# Side-chain chemistry of a minibinder against a DUF2293 domain

The chosen site on the DUF2293 domain-containing protein of Thiocapsa bogorovii mixes aromatic and aliphatic side chains with flexible, mostly basic ones. A binder must cover the nonpolar surface without stranding nearby charges away from water. All structures and effects described here were computed, not measured.

Target sequence: MNKEANKIKSDLKVFITTRESSCGECGEDLGRKAWITLEKDRGALCLSCADLDHLVFLPSGDAALTRRARKYSMLSAVVLKWSRARKRYERQGLLVEDQALEQAERECLADSEVRARRKNER

Starting binder: SAELYRRIIRALRRARTSEELARVVREAVRALRRVDKDAARDLFRVYRRYEGEELEIAKYALIQYIYDELDAASQ

Predicted structure:
């Protein structure tokens, strides 16, 4: 029994490859710069076989948008890419459901409208 | 050498448990120290960073690092 496996609330992880591989389920040649998951016993899986190919990518950089999109998305994954110089995986952004991202965007725009209105009331 | 790096990759792929992975890494670090102490230190550091992760993630990170070293050795 692995205590690290008990962190089930951690996001799923998606990796951007830098070397050729093949999908452990469908056998598709993934090439370089493919997006994969890593699964026990199956190894690398393409996003289609991992049931993640309907998600949309939100790059890192907007904390409020990212927090909201993650909150509204039932399924999300952290996107990681190997850094040769730093010898570690580094976060690139988040995969989220399209409708969750749209909801998050609407809320961010509503906040912008409230701020603009308050500015005009001065 | 390139042959050593390829042998390490094969051993990493074969590990099926965290205990097996630790053993493979210990042996790989020991072998690397004889030819490249910096590579051995860096392999140890990558292992320490990922030893708490799921096995497949730890294996993938270690294999990626060794491929980086194999590429450098082939130039």
């Amino acid at each position: 029994m692995n205590k690290e496996a008990n962190k089930i609330k951690s996001d799923l992880k998606v990796f951007i490859t830098t070397r050729e591989s093949s999908c452990g389920e469908c056998g598709e040649d993934l090439g370089r710069k493919a997006w994969i998951t890593l699964e026990k016993d199956r190894g690398a899986l393409c996003l289609s076989c991992a049931d993640l190919d309907h998600l949309v990518f939100l790059p890192s950089g907007d904390a409020a948008l990212t927090r909201r999109a993650r909150k509204y998305s039932m399924l999300s994954a952290v996107v990681l890419k190997w850094s040769r110089a730093r010898k570690r995986y580094e976060r690139q952004g988040l995969l989220v459901e399209d409708q969750a991202l749209e909801q998050a965007e609407r809320e961010c725009l509503a906040d912008s409208e409230v701020r603009a209105r308050r500015k005009n009331e001065r | 050498s390139a042959e050593l790096y390829r042998r390490i990759i094969r051993a990493l792929r074969r590990a099926r448990t965290s205990e097996e992975l630790a053993r493979v890494v210990r042996e790989a670090v020991r072998a690397l120290r004889r030819v490249d102490k910096d590579a051995a230190r860096d392999l140890f550091r990558v292992y320490r960073r990922y030893e708490g992760e799921e096995l497949e993630i730890a294996k993938y990170a270690l294999i990626q690092y060794i491929y980086d070293e194999l590429d450098a050795a082939s130039q």

The 75-residue binder met the site mainly through helices 3 and 4. Each trial mutated the best design so far, called the template. Residues belong to the binder unless identified as the target's.

## 1. Position 60

Tyr60→Met left predicted binding essentially unchanged. In helix 4, tyrosine had rested against target Ile36, Leu38 and Tyr89. Methionine kept the latter two and exchanged Ile36 for target Phe15, suggesting that a flexible nonpolar chain could stand in for the ring. The template was retained.

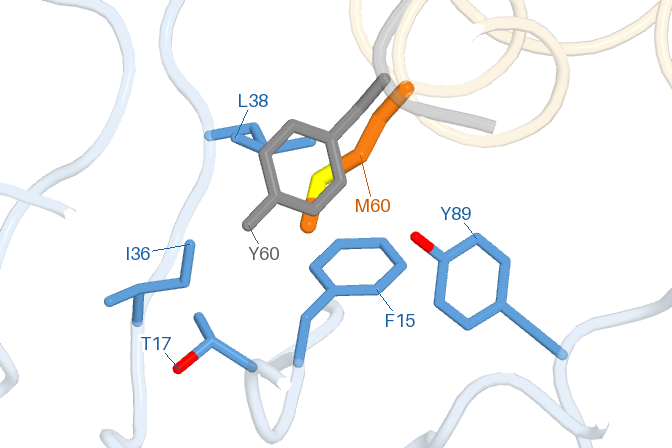
Tyr60→Met near target Phe15, Ile36, Leu38 and Tyr89, with the old side chain gray, the new one orange and target residues blue. These views use one predicted model apiece and draw its polar contacts as dashes; the description keeps to bonds found in a majority of the models.

## 2. Positions 49, 56 and 68

Arg49→Ser/Glu56→Ile/Asp68→Arg was predicted to impair binding, and was discarded without yielding a reliable complex. Arg49 had hydrogen-bonded to the backbone of target Lys87, Glu56 had only grazed the target, and Asp68 had hydrogen-bonded to target Trp82 beside target Arg84. Placing arginine beside arginine may have hurt, but the mutations were not tested separately.

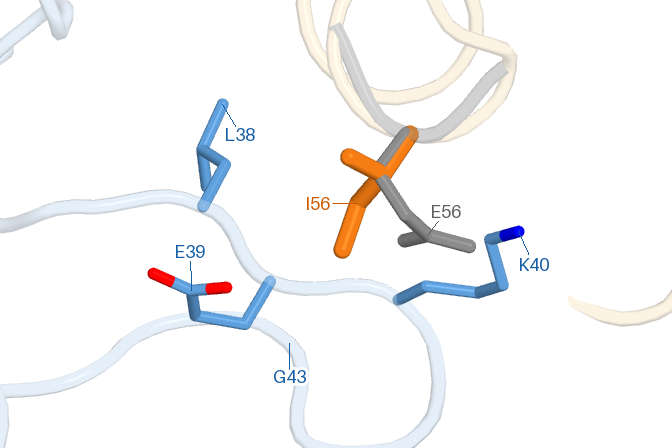
Glu56→Ile, laid onto the earlier pose, near target Leu38, Glu39, Lys40 and Gly43.

## 3. Position 33

Arg33→Glu gave a better predicted binder and became the template. Neither side chain at this helix 2 position touched the target consistently, so contacts did not explain the gain. A less positive binder may have suited the basic site.

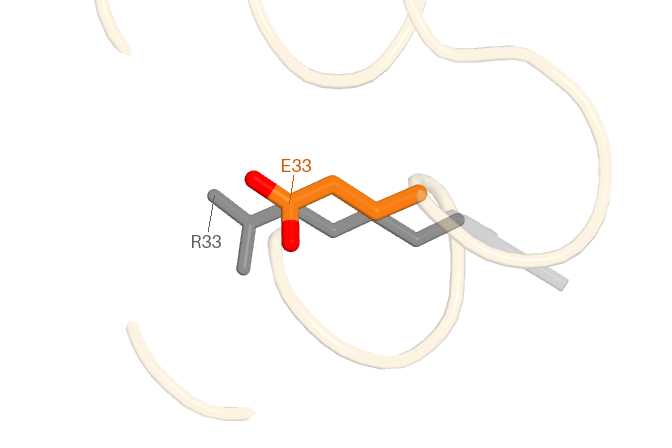
Arg33→Glu, with no target residue close enough to draw.

## 4. Position 68

Asp68→Tyr was predicted to impair binding severely and was rejected. Aspartate had formed a hydrogen bond with target Trp82 and a salt bridge with target Arg84, whereas the variant could not be placed with confidence. A bulky, neutral ring probably could not replace a compact carboxylate serving both partners.

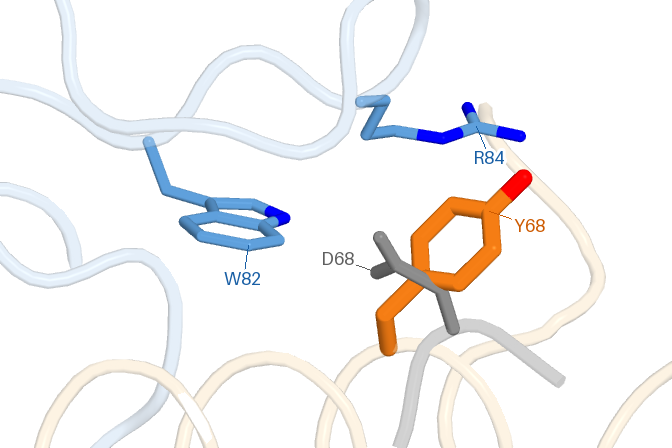
Asp68→Tyr beside target Trp82 and Arg84.

## 5. Positions 42, 57 and 67

Asp42→Lys/Ile57→Leu/Tyr67→Leu produced a much poorer predicted binder with no dependable binding mode, and the template stood. Asp42 in helix 3 had paired with target Lys87, while Ile57 and Tyr67 had lain against target Phe15 and Arg19, respectively. Replacing a salt bridge with repulsion was one plausible cause, though either leucine could have contributed.

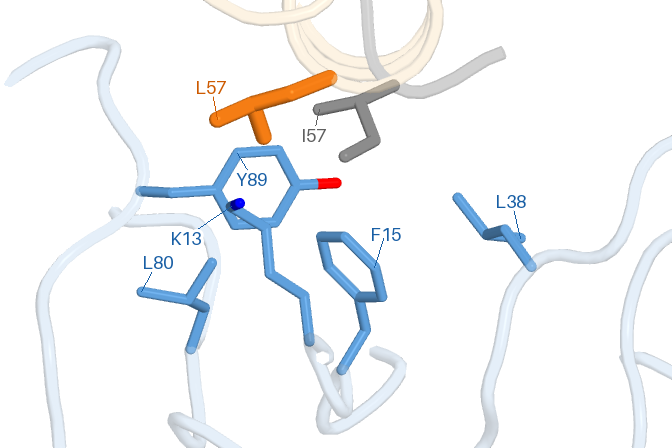
Ile57→Leu near target Lys13, Phe15, Leu38 and Tyr89.

## 6. Position 64

Gln64→Asn was predicted to improve binding and was carried forward. Both amides touched target Trp82, but with the shorter one, Ile57 gained contact with target Leu38 and Tyr89 and a hydrogen bond from its own backbone to that tyrosine. Removing one methylene may have let helix 4 settle more closely.

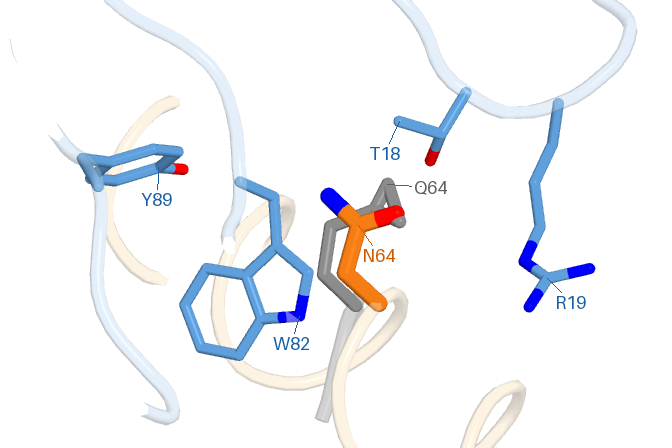
Gln64→Asn near target Thr18, Arg19, Trp82 and Tyr89.

## 7. Positions 43, 60 and 67

Leu43→Phe/Tyr60→His/Tyr67→Gly made a better predicted binder, and all three mutations entered the template. Position 43 had no persistent target contact in either form. His60 kept target Leu38 but gave up target Tyr89, and Gly67 replaced ring contact with a backbone hydrogen bond to target Arg19.

Asn64 gained a hydrogen bond to target Tyr89 as the Ile57 backbone lost its own, and Tyr50 left target Arg88. Smaller side chains may have made room for this arrangement, but no single mutation could be credited.

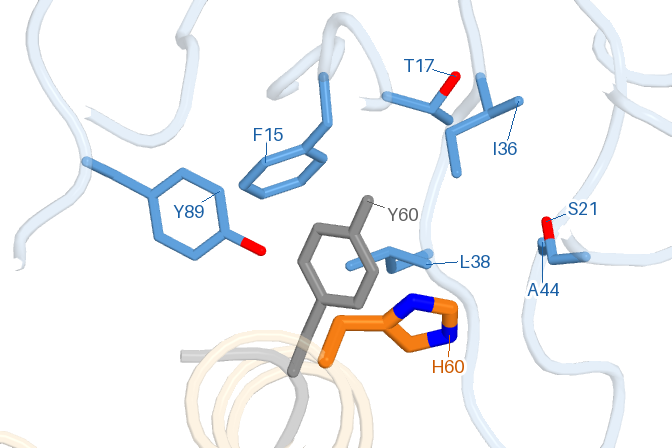
Tyr60→His near target Phe15, Ile36, Leu38 and Tyr89.

## 8. Positions 65 and 71

Tyr65→Arg/Asp71→Glu was predicted to impair binding sharply and was dropped. Tyr65 had spanned target Trp82 and Lys87, whereas arginine lost the tryptophan and brought positive charge to the lysine. Glu71 preserved salt bridges to target Arg19 and Arg84 and added target Arg32. Position 65 was therefore the likelier culprit, although it was not isolated.

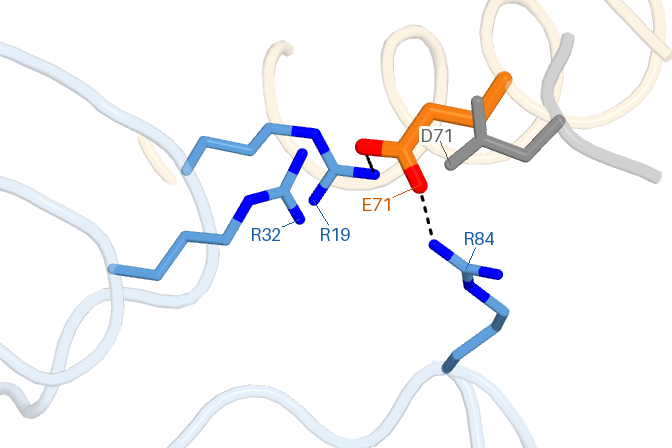
Asp71→Glu among target Arg19, Arg32 and Arg84.

## 9. Position 57

With Ile57→Asp, the design became a far poorer predicted binder and was set aside. Isoleucine had nestled against target Phe15, Leu38 and Tyr89. Aspartate kept only the phenylalanine and formed a salt bridge with target Lys13, while Asn64 lost its bond to target Tyr89. The new ion pair apparently could not repay the loss of nonpolar packing.

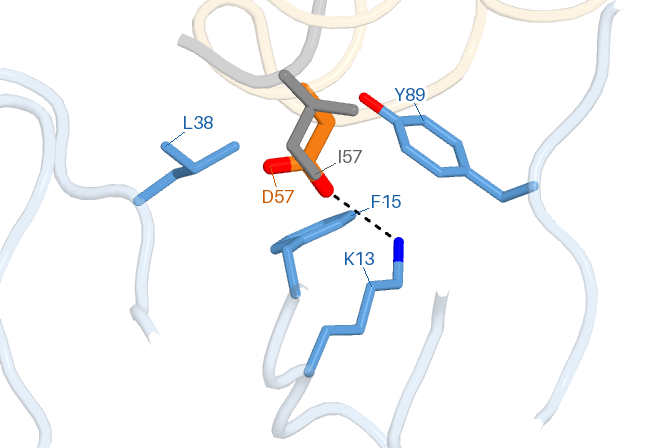
Ile57→Asp near target Lys13, Phe15, Leu38 and Tyr89.

## 10. Positions 13 and 53

Arg13→Gln/Glu53→Arg made little difference to predicted binding, so the template remained. Arg13 in helix 1 had hydrogen-bonded to the backbone of target Glu20, and the loop residue Glu53 had paired with target Lys13. Neither replacement engaged the target steadily, suggesting that these peripheral polar links were dispensable.

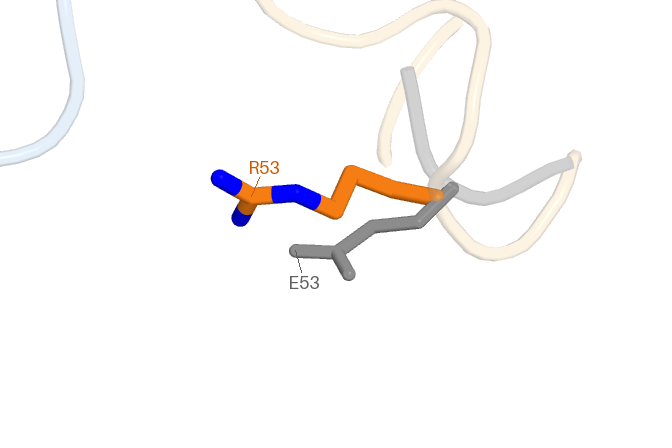
Glu53→Arg, with the old binder laid onto the new pose and no target residue close enough to draw.

## 11. Positions 63 and 67

Predicted binding was greatly impaired by Ile63→Tyr/Gly67→Gln, which was not kept. Position 63 only brushed target Arg19 before and after. Gln67 leaned on that arginine but lacked glycine's backbone hydrogen bond to it. Added bulk on neighboring helical turns may have disturbed the fit, though either mutation could have been responsible.

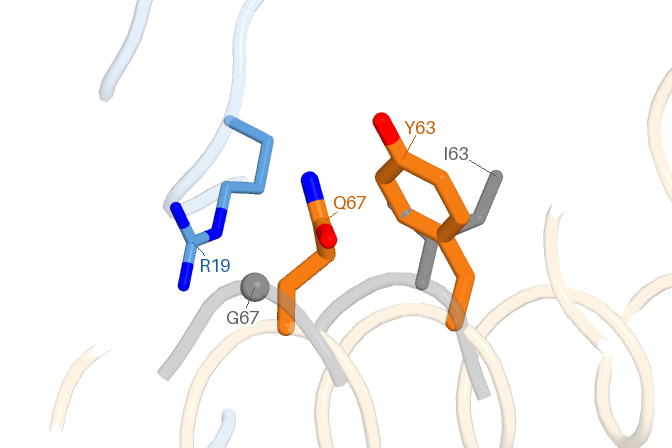
Gly67→Gln and Ile63→Tyr beside target Arg19.

## 12. Positions 60, 65 and 70

His60→Asn/Tyr65→Phe/Leu70→Lys was a much poorer predicted binder and was also discarded. Asn60 stayed on target Leu38 and hydrogen-bonded to target Tyr89, while Asn64 lost that bond. Phe65 kept target Lys87 but lost target Trp82. Lys70 introduced a positive charge near target Arg19, where leucine had made no steady contact. Repulsion and altered hydrogen bonding were both possible causes.

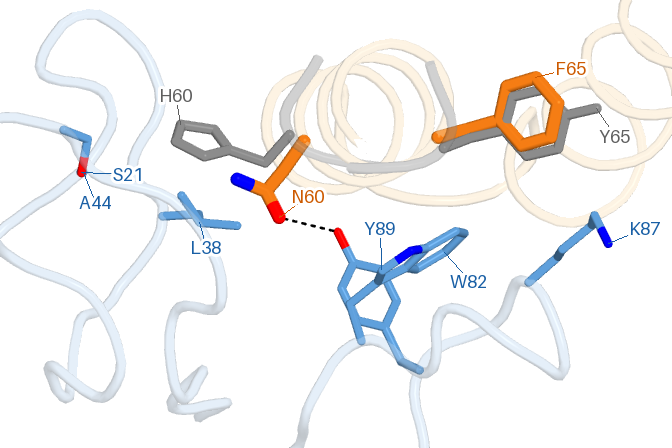
His60→Asn and Tyr65→Phe near target Leu38, Trp82, Lys87 and Tyr89.

## 13. Position 61

Ala61→Phe was predicted to impair binding heavily, leaving the template in place. The alanine methyl had sat against target Trp82, and with phenylalanine no trustworthy complex emerged. This part of helix 4 probably lay too close to the target to admit a ring.

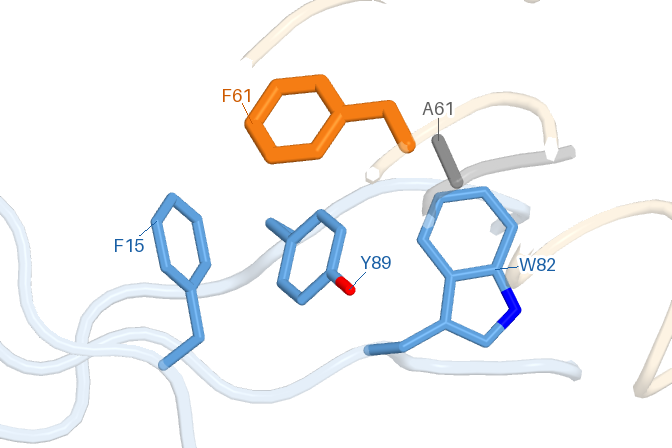
Ala61→Phe near target Phe15, Trp82 and Tyr89.

## 14. Positions 1 and 63

Ser1→Pro/Ile63→Val was predicted to improve binding and became the template. The N-terminal residue made no lasting target contact, and valine, like isoleucine, only skimmed target Arg19. Tyr50 regained contact with target Arg88, but the contacts did not reveal which mutation helped or how.

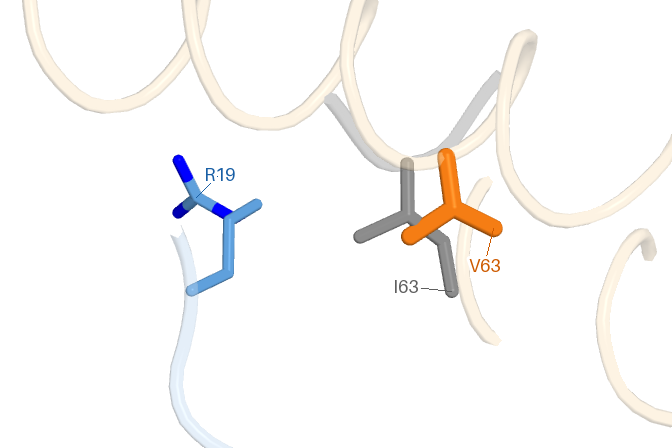
Ile63→Val beside target Arg19.

## 15. Position 45

Arg45→Gly had no appreciable effect on predicted binding and was not adopted. Neither residue at this helix 3 position contacted the target regularly, which probably explained the tolerance, even though glycine tends to destabilize helices.

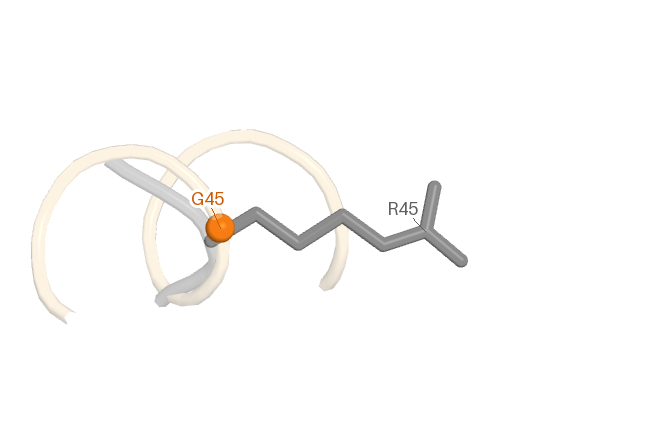
Arg45→Gly, with no target residue close enough to draw.

## 16. Positions 43, 56 and 67

Phe43→Leu/Glu56→Ala/Gly67→Glu yielded a poorer predicted binder and was rejected. Position 43 still had no steady target contact, and Ala56 kept target Leu38 but lost target Glu39. Glu67 retained the backbone hydrogen bond to target Arg19 and added packing and a salt bridge. Lost contact at 56 or altered internal packing at 43 may have outweighed these additions, or glutamate itself may have fitted poorly.

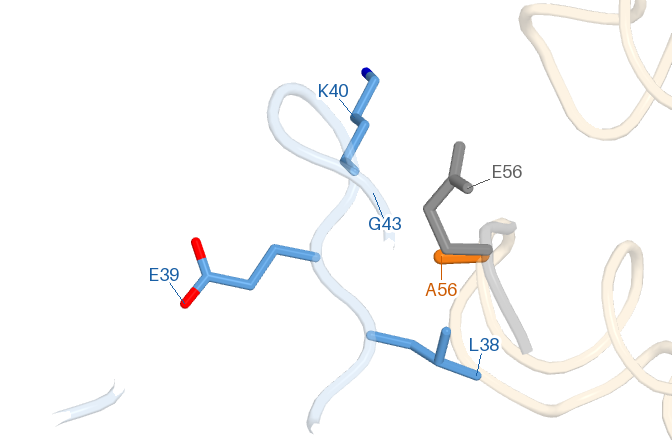
Glu56→Ala near target Leu38, Glu39, Lys40 and Gly43.

## What the target wants from a binder

The best design came from trial 14 and carried Ser1→Pro/Arg33→Glu/Leu43→Phe/Tyr60→His/Ile63→Val/Gln64→Asn/Tyr67→Gly. It was a far better predicted binder than the start, with a confidently modelled interface.

Final binder: PAELYRRIIRALRRARTSEELARVVREAVRALERVDKDAARDFFRVYRRYEGEELEIAKHALVNYIGDELDAASQ

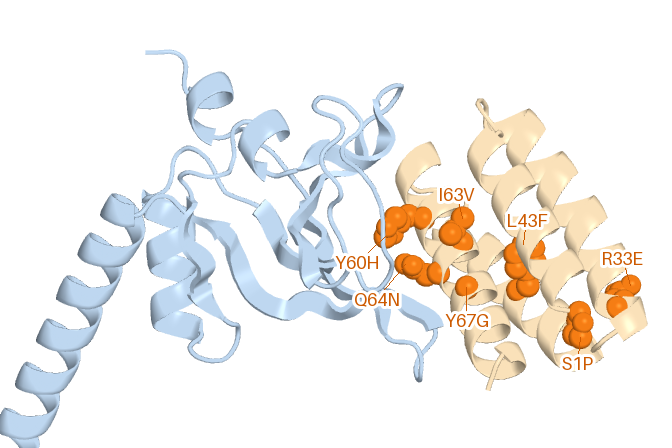
The final complex, with the target pale blue, the binder pale orange and side chains that differ from the start as orange spheres.

The predictions favored a closely fitted helix 4, with nonpolar Ile57 on target Phe15 and Leu38, small Ala61 against target Trp82 and Tyr89, and the short amide of Asn64 bonded to that tyrosine. Asp68 bonded to target Trp82 and, with Asp71, supplied negative charge to target Arg19. Helix 3 added Val46 on target Trp82 and Tyr50 on target Arg88 and Tyr89, although neither was varied. His60, Val63, Tyr65 and Gly67 were supported only by combined mutations.

The predictions disfavored a ring at 61 or 68 and a carboxylate at 57. Less certainly, they argued against new positive charge facing target Arg19, Arg84 or Lys87. Extra salt bridges were no guarantee of better predicted binding, and appeared to matter less than fit against the nonpolar patch.